# A nanobody against a halobacterial DUF192 protein

The target is a DUF192 domain-containing protein from Halobacteria, or possibly one domain of it. The site combines a helix with neighboring loop and strand residues.

Target sequence: MLFVHDRPGTHAYVMRDMAFPLDIVFVASNGTVTRIHHAELPPAGTRDSDLTRYRGTGKYVLEVPYGYTNETGISVGDTVDIDGYDG

Starting nanobody: QVQLQESGGGLVQPGGSLRLSCTASESISSLDVVGWYRQISGKERELVARIYSLVTKTDYSDSVKGRFTITRDNTKNTVYLQMNSLKRGDTAVYYCNAGFFRGIRFYDIWGQGTQVTVSS

A model of the two together, with the target as the first chain:
Amino acid sequence: MLFVHDRPGTHAYVMRDMAFPLDIVFVASNGTVTRIHHAELPPAGTRDSDLTRYRGTGKYVLEVPYGYTNETGISVGDTVDIDGYDG
Amino acid sequence: QVQLQESGGGLVQPGGSLRLSCTASESISSLDVVGWYRQISGKERELVARIYSLVTKTDYSDSVKGRFTITRDNTKNTVYLQMNSLKRGDTAVYYCNAGFFRGIRFYDIWGQGTQVTVSS
Repeated sequence: MLFVHDRPGTHAYVMRDMAFPLDIVFVASNGTVTRIHHAELPPAGTRDSDLTRYRGTGKYVLEVPYGYTNETGISVGDTVDIDGYDG
Repeated sequence: QVQLQESGGGLVQPGGSLRLSCTASESISSLDVVGWYRQISGKERELVARIYSLVTKTDYSDSVKGRFTITRDNTKNTVYLQMNSLKRGDTAVYYCNAGFFRGIRFYDIWGQGTQVTVSS
């Protein structure tokens, strides 16, 4: 899933109501990967205020299956082809 | 099922060039990583080059850097391996490989291979 923010900046994501764990990939305006989080599901009953904040700086955020970046070899500093993404 | 078909192998003299093609039965843009591996007789299969769908990145083994180039043509559902300055040590069966997610599950598929022989 691709999230596009109005402006580049620091954003925080949480694993609210997710059915499966994710890789959370922050991407700058120029397409550069700036941060990768390997986000697991929170324990059952975790309050919203206790959810882990997955922070990064960018314009785009990709949510892909947990382990996607490992299996495909994606690293910080790589350039994402946002126009080609159909995830 | 996604299927991969290699072509373009053959016999070439040292210093020569070949271009391998790997054509997918589905859109190549839906495959997360496509690569070329080779098996030199008597050895294990080894990575040659990979190209990615999500990122504009290519990986090469040290033994082929500067001589081989991997590219993708989404309109033809084909990944190419341009092999220049070929050496006798490049003789191998070359295999196309694709990795991709469907939902949360990762799949890994192989073509049948194409022979490249570098000999005078």

All structures and binding effects here are computed, not measured. Numbering runs sequentially along each chain, without an antibody scheme.

Initially, the nanobody's CDR2 lies along target residues T72 to D81, its CDR1 touches the helix at Y68 and T72, and its CDR3 covers target F20, P65, Y68 and E71. Each variant is built on the best design so far, the reference, and compared with it.

## 1. Y52->T, V55->R, T56->D, F101->G

This variant is predicted to be affinity-lowering, and it has no reliable pose. In the reference, binder Y52, V55 and F101 rest against the target's helix and loops, while T56 hydrogen-bonds to target T79. Removing rings and adding charges could both hurt.

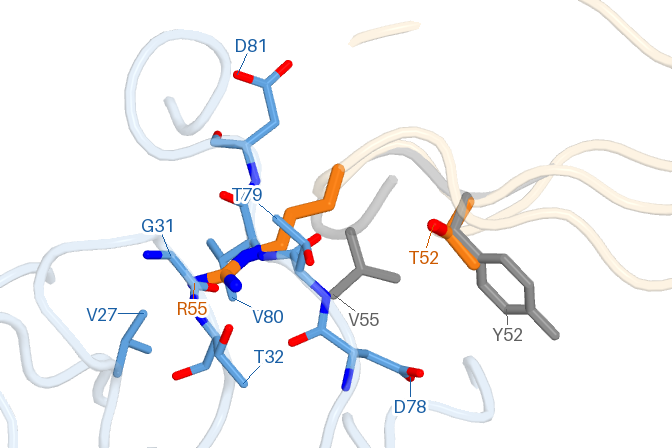
V55->R and Y52->T overlaid on the reference pose near target D78 to D81, with old side chains gray, new ones orange and target residues blue. The close-ups each come from a single predicted structure, whose polar contacts are dashed; the text counts only contacts that most of the models share.

## 2. D32->G, S53->R, L54->F, V55->S

The takeaway for these mutations is that predicted binding deteriorates. Glycine cannot reproduce binder D32's side-chain contacts with target Y68, and serine offers target I74 and V80 less nonpolar surface than valine. Without a dependable pose, these remain guesses.

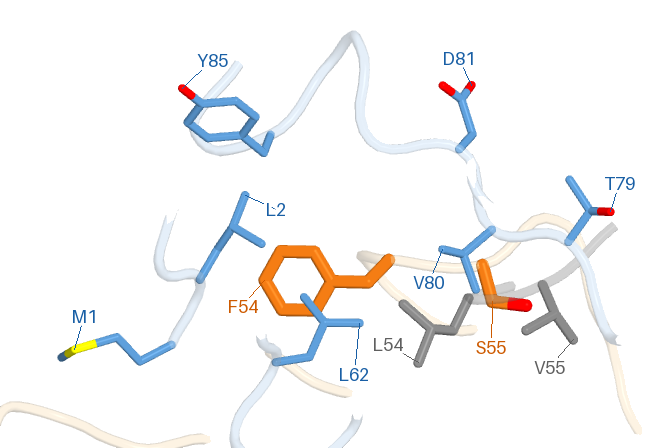
L54->F and V55->S beside target L62, V80 and Y85.

## 3. L54->F, F101->M

This variant's engagement with the target is expected to fade, and its placement is uncertain. Binder L54 normally nestles among target L62, Y68, I74, V80 and Y85, where a ring may fit poorly. Methionine may also cover target P65 and Y68 less well than binder F101.

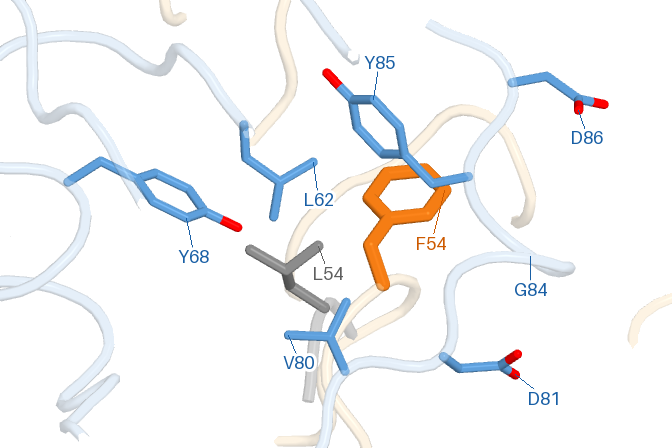
L54->F with target L62, Y68, V80 and Y85.

## 4. T58->P, I104->V

What this pair does is reduce predicted binding, leaving no trustworthy pose. Binder T58 has no lasting target contact, but proline could distort the adjoining CDR2. Valine shortens the side chain that meets target F20.

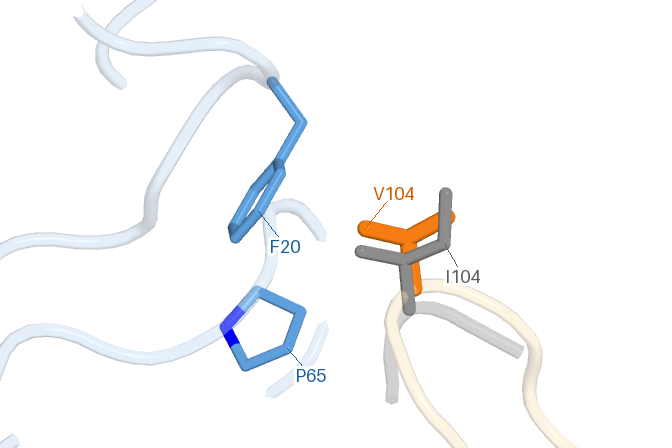
I104->V near target F20 and P65.

## 5. Y52->I

All told, Y52->I is predicted to bind more strongly, and it becomes the reference. Tyrosine lies against target T72 and G73, whereas isoleucine keeps both and also reaches I74. A compact, branched hydrocarbon seems to suit this spot at the helix's end.

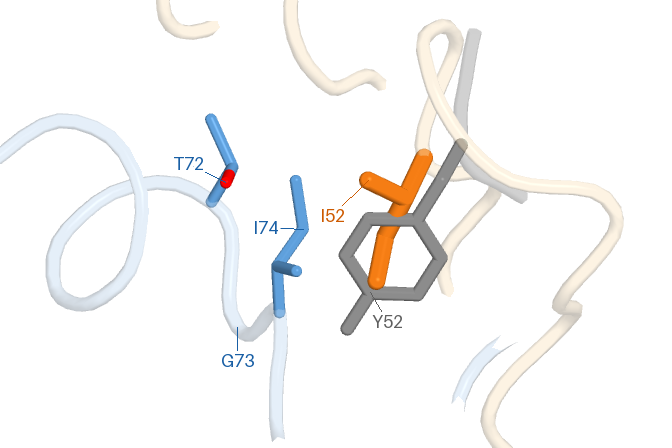
Y52->I beside target T72, G73 and I74.

## 6. I52->E, F101->Y

This variant is modelled as sharply affinity-lowering, with no credible pose. Glutamate would bring charge to where binder I52 meets target I74, and tyrosine adds a hydroxyl near target P65, Y68 and E71. Either group could be costly to bury.

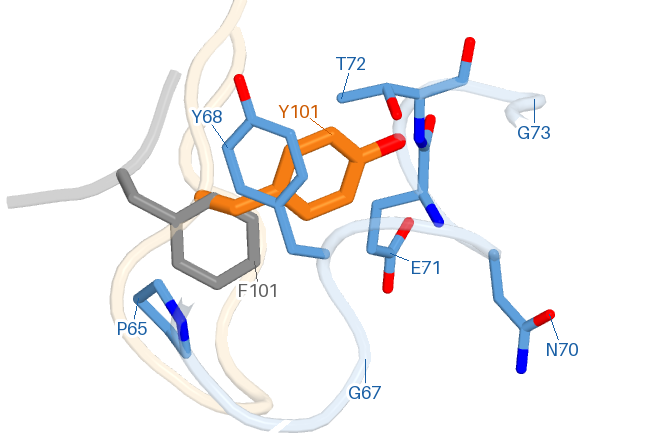
F101->Y overlaid on the reference pose near target P65, Y68 and E71.

## 7. I52->D, L54->Y

The upshot here is that computed binding deteriorates. The nanobody adopts a different pose, with its D52 forming a salt bridge to target R47 and its Y54 making no persistent contact. That ion pair apparently cannot replace the hydrophobic packing of both original residues and binder L54's backbone hydrogen bond to target D81.

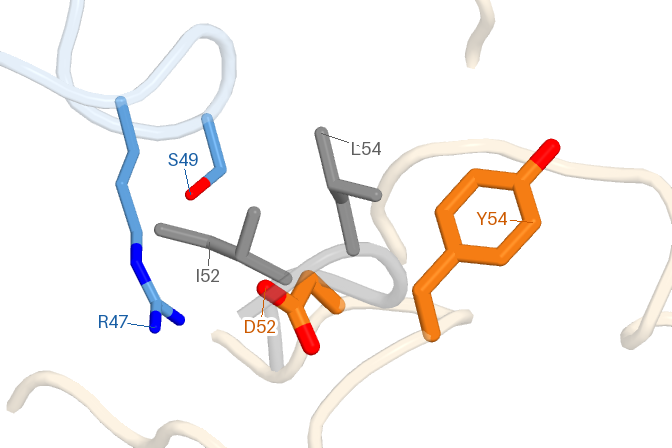
L54->Y and I52->D near target R47 and S49, with the old binder overlaid on the new pose.

## 8. L54->W, V55->I, K57->H, F106->Y

Predicted engagement falls steeply with these mutations, and no clear pose emerges. Larger side chains may crowd target I74 and V80, and tyrosine adds a hydroxyl near target E71. Histidine is also unlikely to preserve binder K57's salt bridge to target D78 and hydrogen bond to the G73 backbone.

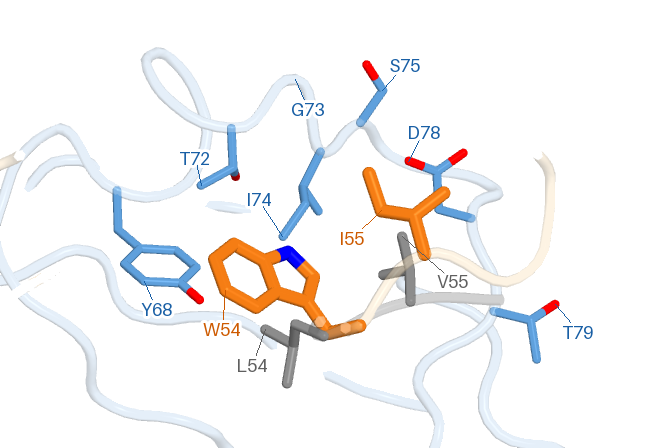
L54->W and V55->I overlaid on the reference pose near target Y68, I74 and D78.

## 9. F101->W

What F101->W does, basically, is reduce predicted binding. Both rings touch target P65 and Y68, but tryptophan trades target E71 for G67. The larger indole seems to sit less comfortably along the helix.

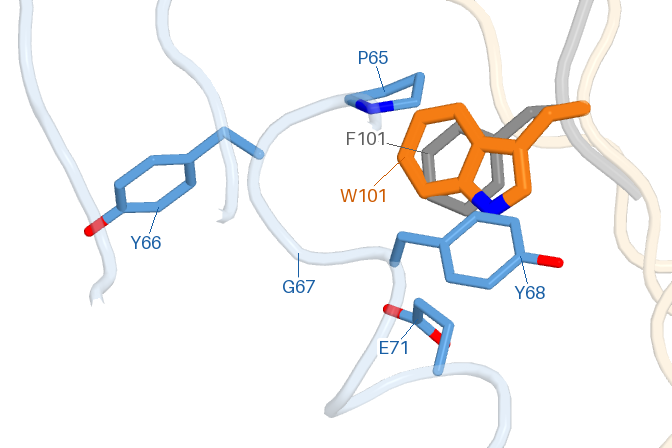
F101->W with target P65, G67, Y68 and E71.

## 10. V55->T

Overall, V55->T is computed to bind far more weakly. Threonine still touches target I74, T79 and V80 but loses D78. The hydrogen bonds from binder T56's backbone to target T79 and from binder K57 to target G73 also disappear. Since the shape hardly changes, a hydroxyl in nonpolar surroundings probably unsettles the loop.

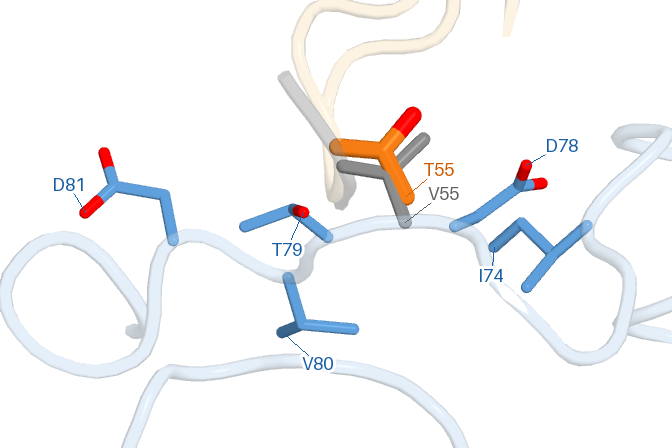
V55->T among target I74, D78, T79 and V80.

## 11. T56->I

T56->I is predicted to be roughly affinity-preserving, and it is not carried forward. Backbone pairing with target T79 survives, while the hydroxyl's hydrogen bond gives way to packing against target D81. The exchange looks about even.

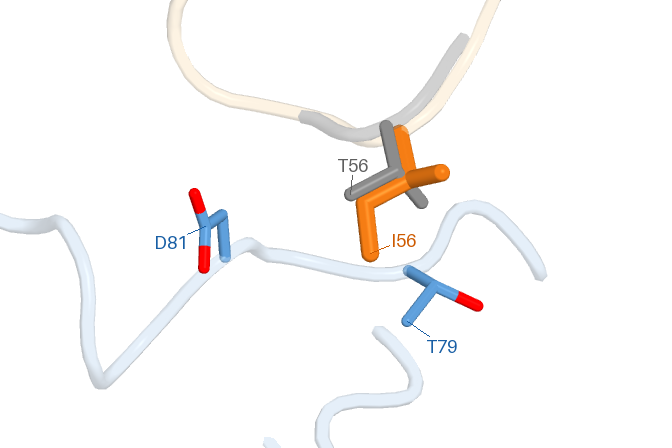
T56->I beside target T79 and D81.

## 12. S53->K, I104->T

The takeaway for this pair is that predicted binding improves, so both enter the reference. Binder position 53 has no stable contact before or after, and threonine meets target F20 as isoleucine does. The contacts do not explain the gain, although lysine might complement the acidic target from a distance.

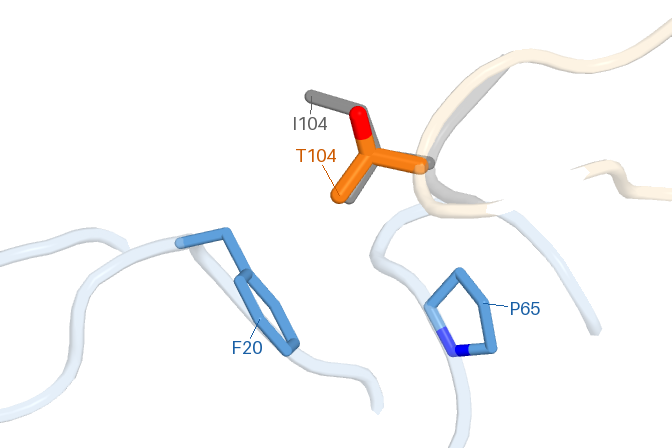
I104->T near target F20 and P65.

## 13. L31->F, V33->L, I52->Y, T56->S

This variant's engagement is expected to weaken. Binder position 31 stays off the interface, and 33 stays against target T72. Tyrosine loses target G73 and I74, serine keeps only the backbone bond to target T79, and binder L54 leaves target L62. The thinner packing may contribute, but no single mutation can be blamed.

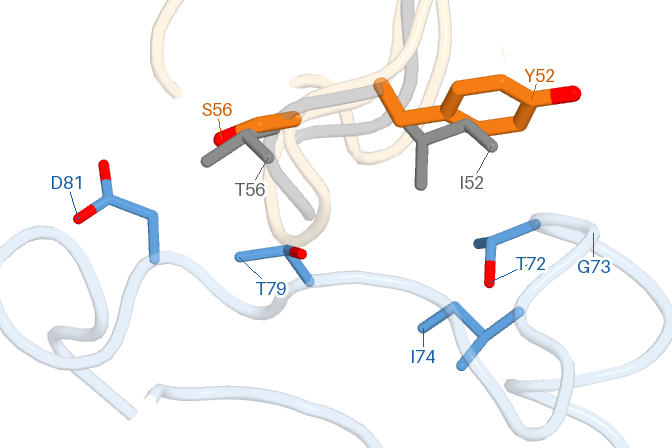
I52->Y and T56->S with target T72, I74, T79 and D81.

## 14. F106->T

What F106->T does is cut predicted binding severely, leaving the pose unresolved. In the reference, this CDR3 ring lies against target E71. Threonine is probably too small to cover that surface, and the ring may also help shape its own loop.

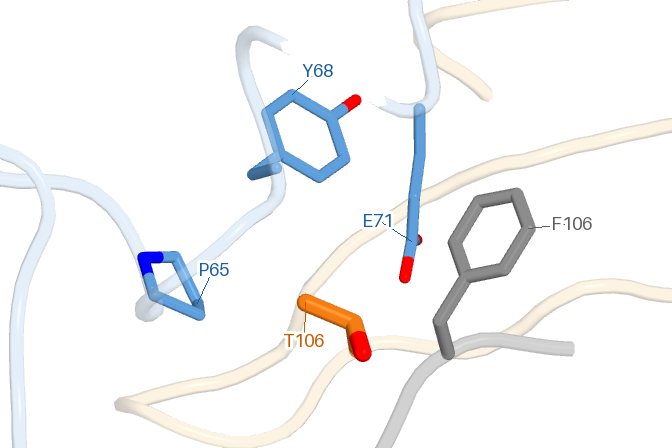
F106->T near target P65, Y68 and E71.

## 15. I52->Y, T56->I, R105->E, D108->K

Taken together, these mutations strengthen predicted binding, and all pass into the reference. Binder I56 gives up the hydroxyl's hydrogen bond but keeps its backbone pairing and lies across target T79, V80 and D81. Binder position 105 remains out of contact, while K108 now grazes target E71.

There are losses too: binder Y52 touches only target T72, binder V33 leaves that residue, and binder L54 leaves target L62 and Y85. Broader packing at 56, or replacing an acid near target E71, may compensate. Neither is established, particularly as T56->I alone is about neutral in variant 11.

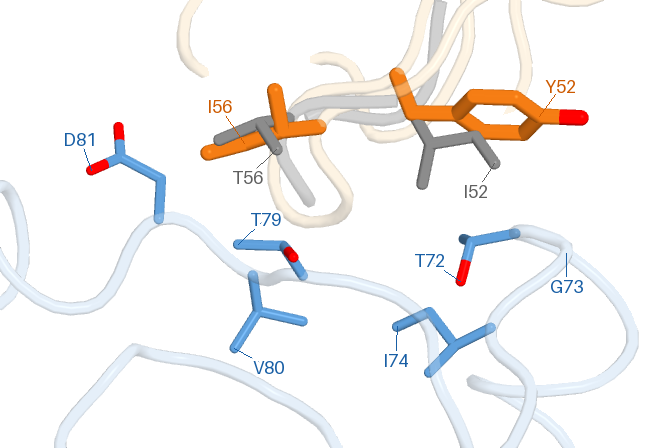
T56->I and I52->Y with target T72, T79, V80 and D81.

## 16. Y52->L, L54->S, V55->G, G103->I

This variant is computed to be strongly affinity-lowering and cannot be placed reliably. Serine and glycine strip away the hydrocarbon that covers target I74 and V80. Isoleucine also adds bulk where binder G103 just brushes target P65.

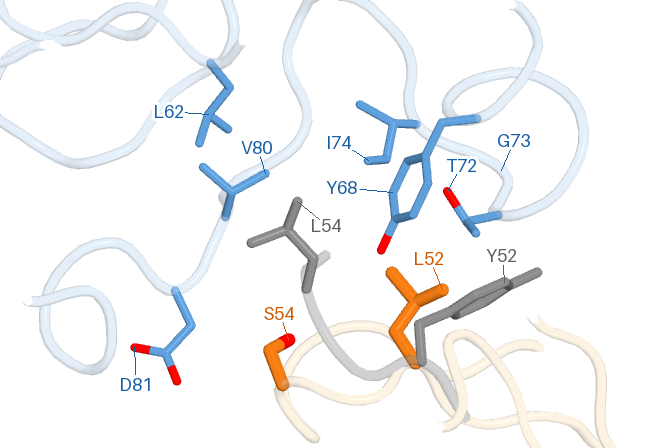
L54->S and Y52->L overlaid on the reference pose near target T72, I74 and V80.

## 17. V55->A, K108->N

The upshot for this pair is that modelled binding deteriorates. Where valine presses against target I74 and D78, alanine only skims T72, I74, T79 and V80. Asparagine drops lysine's charge and its faint contact with target E71. Either loss could matter.

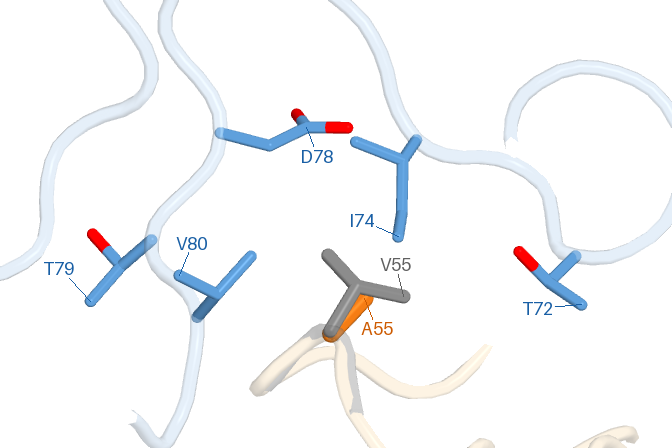
V55->A among target T72, I74, D78, T79 and V80.

## 18. Y52->E, L54->I, V55->N, K57->T

Engagement is predicted to fade drastically in this variant, which finds no convincing pose. Threonine cannot keep binder K57's salt bridge to target D78, glutamate adds negative charge near an acidic surface, and asparagine brings polarity to target I74. Isoleucine's different branching could compound these effects.

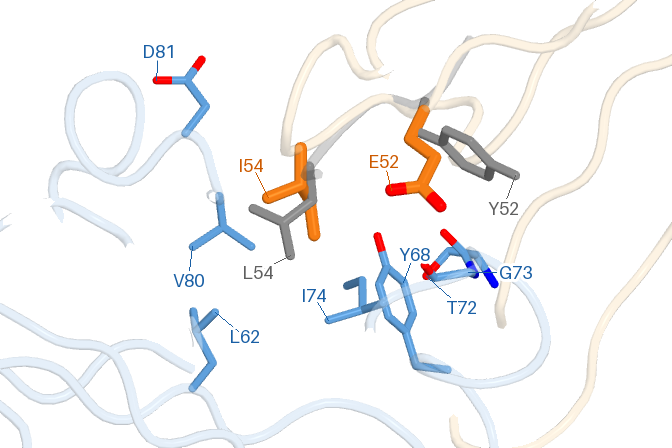
L54->I and Y52->E overlaid on the reference pose near target T72, I74 and V80.

## 19. V33->T, Y52->N, L54->P, F101->L

What these mutations do is greatly reduce predicted binding. Binder T33 and N52 touch target T72, P54 keeps the backbone bond to target D81 but leaves V80, and L101 loses target E71. Binder I56 loses its backbone pairing and its packing against target T79 and V80. That loosening apparently outweighs new contacts from binder F106 to the helix and a salt bridge from binder K108 to target E71.

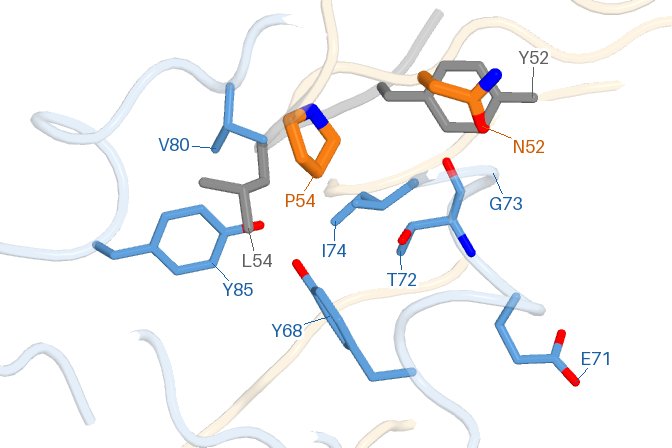
L54->P and Y52->N with target T72, I74, V80 and Y85.

## The final design and what the target favors

The best design is variant 15, which differs from the start by S53->K, T56->I, I104->T, R105->E and D108->K. It is predicted to bind far better than the starting nanobody, with moderate confidence in the modelled interface.

Final sequence: QVQLQESGGGLVQPGGSLRLSCTASESISSLDVVGWYRQISGKERELVARIYKLVIKTDYSDSVKGRFTITRDNTKNTVYLQMNSLKRGDTAVYYCNAGFFRGTEFYKIWGQGTQVTVSS

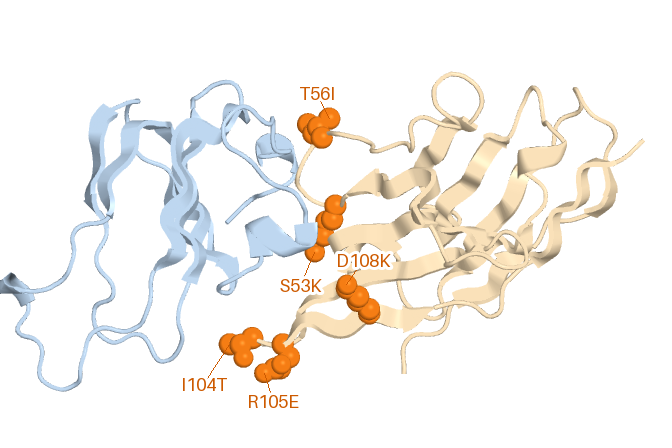
The final complex, with the target pale blue, the binder pale orange and side chains that differ from the start as orange spheres.

The predictions favor a CDR2 whose backbone pairs with target D81 and T79 through binder positions 54 and 56. They prefer leucine at 54 and valine at 55 against the hydrophobic patch around target I74 and V80, and they retain lysine at 57 opposite target D78. Binder position 56 accepts threonine or isoleucine. At 52, isoleucine wins the direct comparison, although the best design carries tyrosine.

In CDR3, the predictions favor phenylalanine at 101 and 106 against the target's helix. The clearest things to avoid are threonine at binder position 55 or 106 and tryptophan at 101. Acids at 52 and aromatic rings at 54 also look unfavorable, though they appear only alongside other mutations.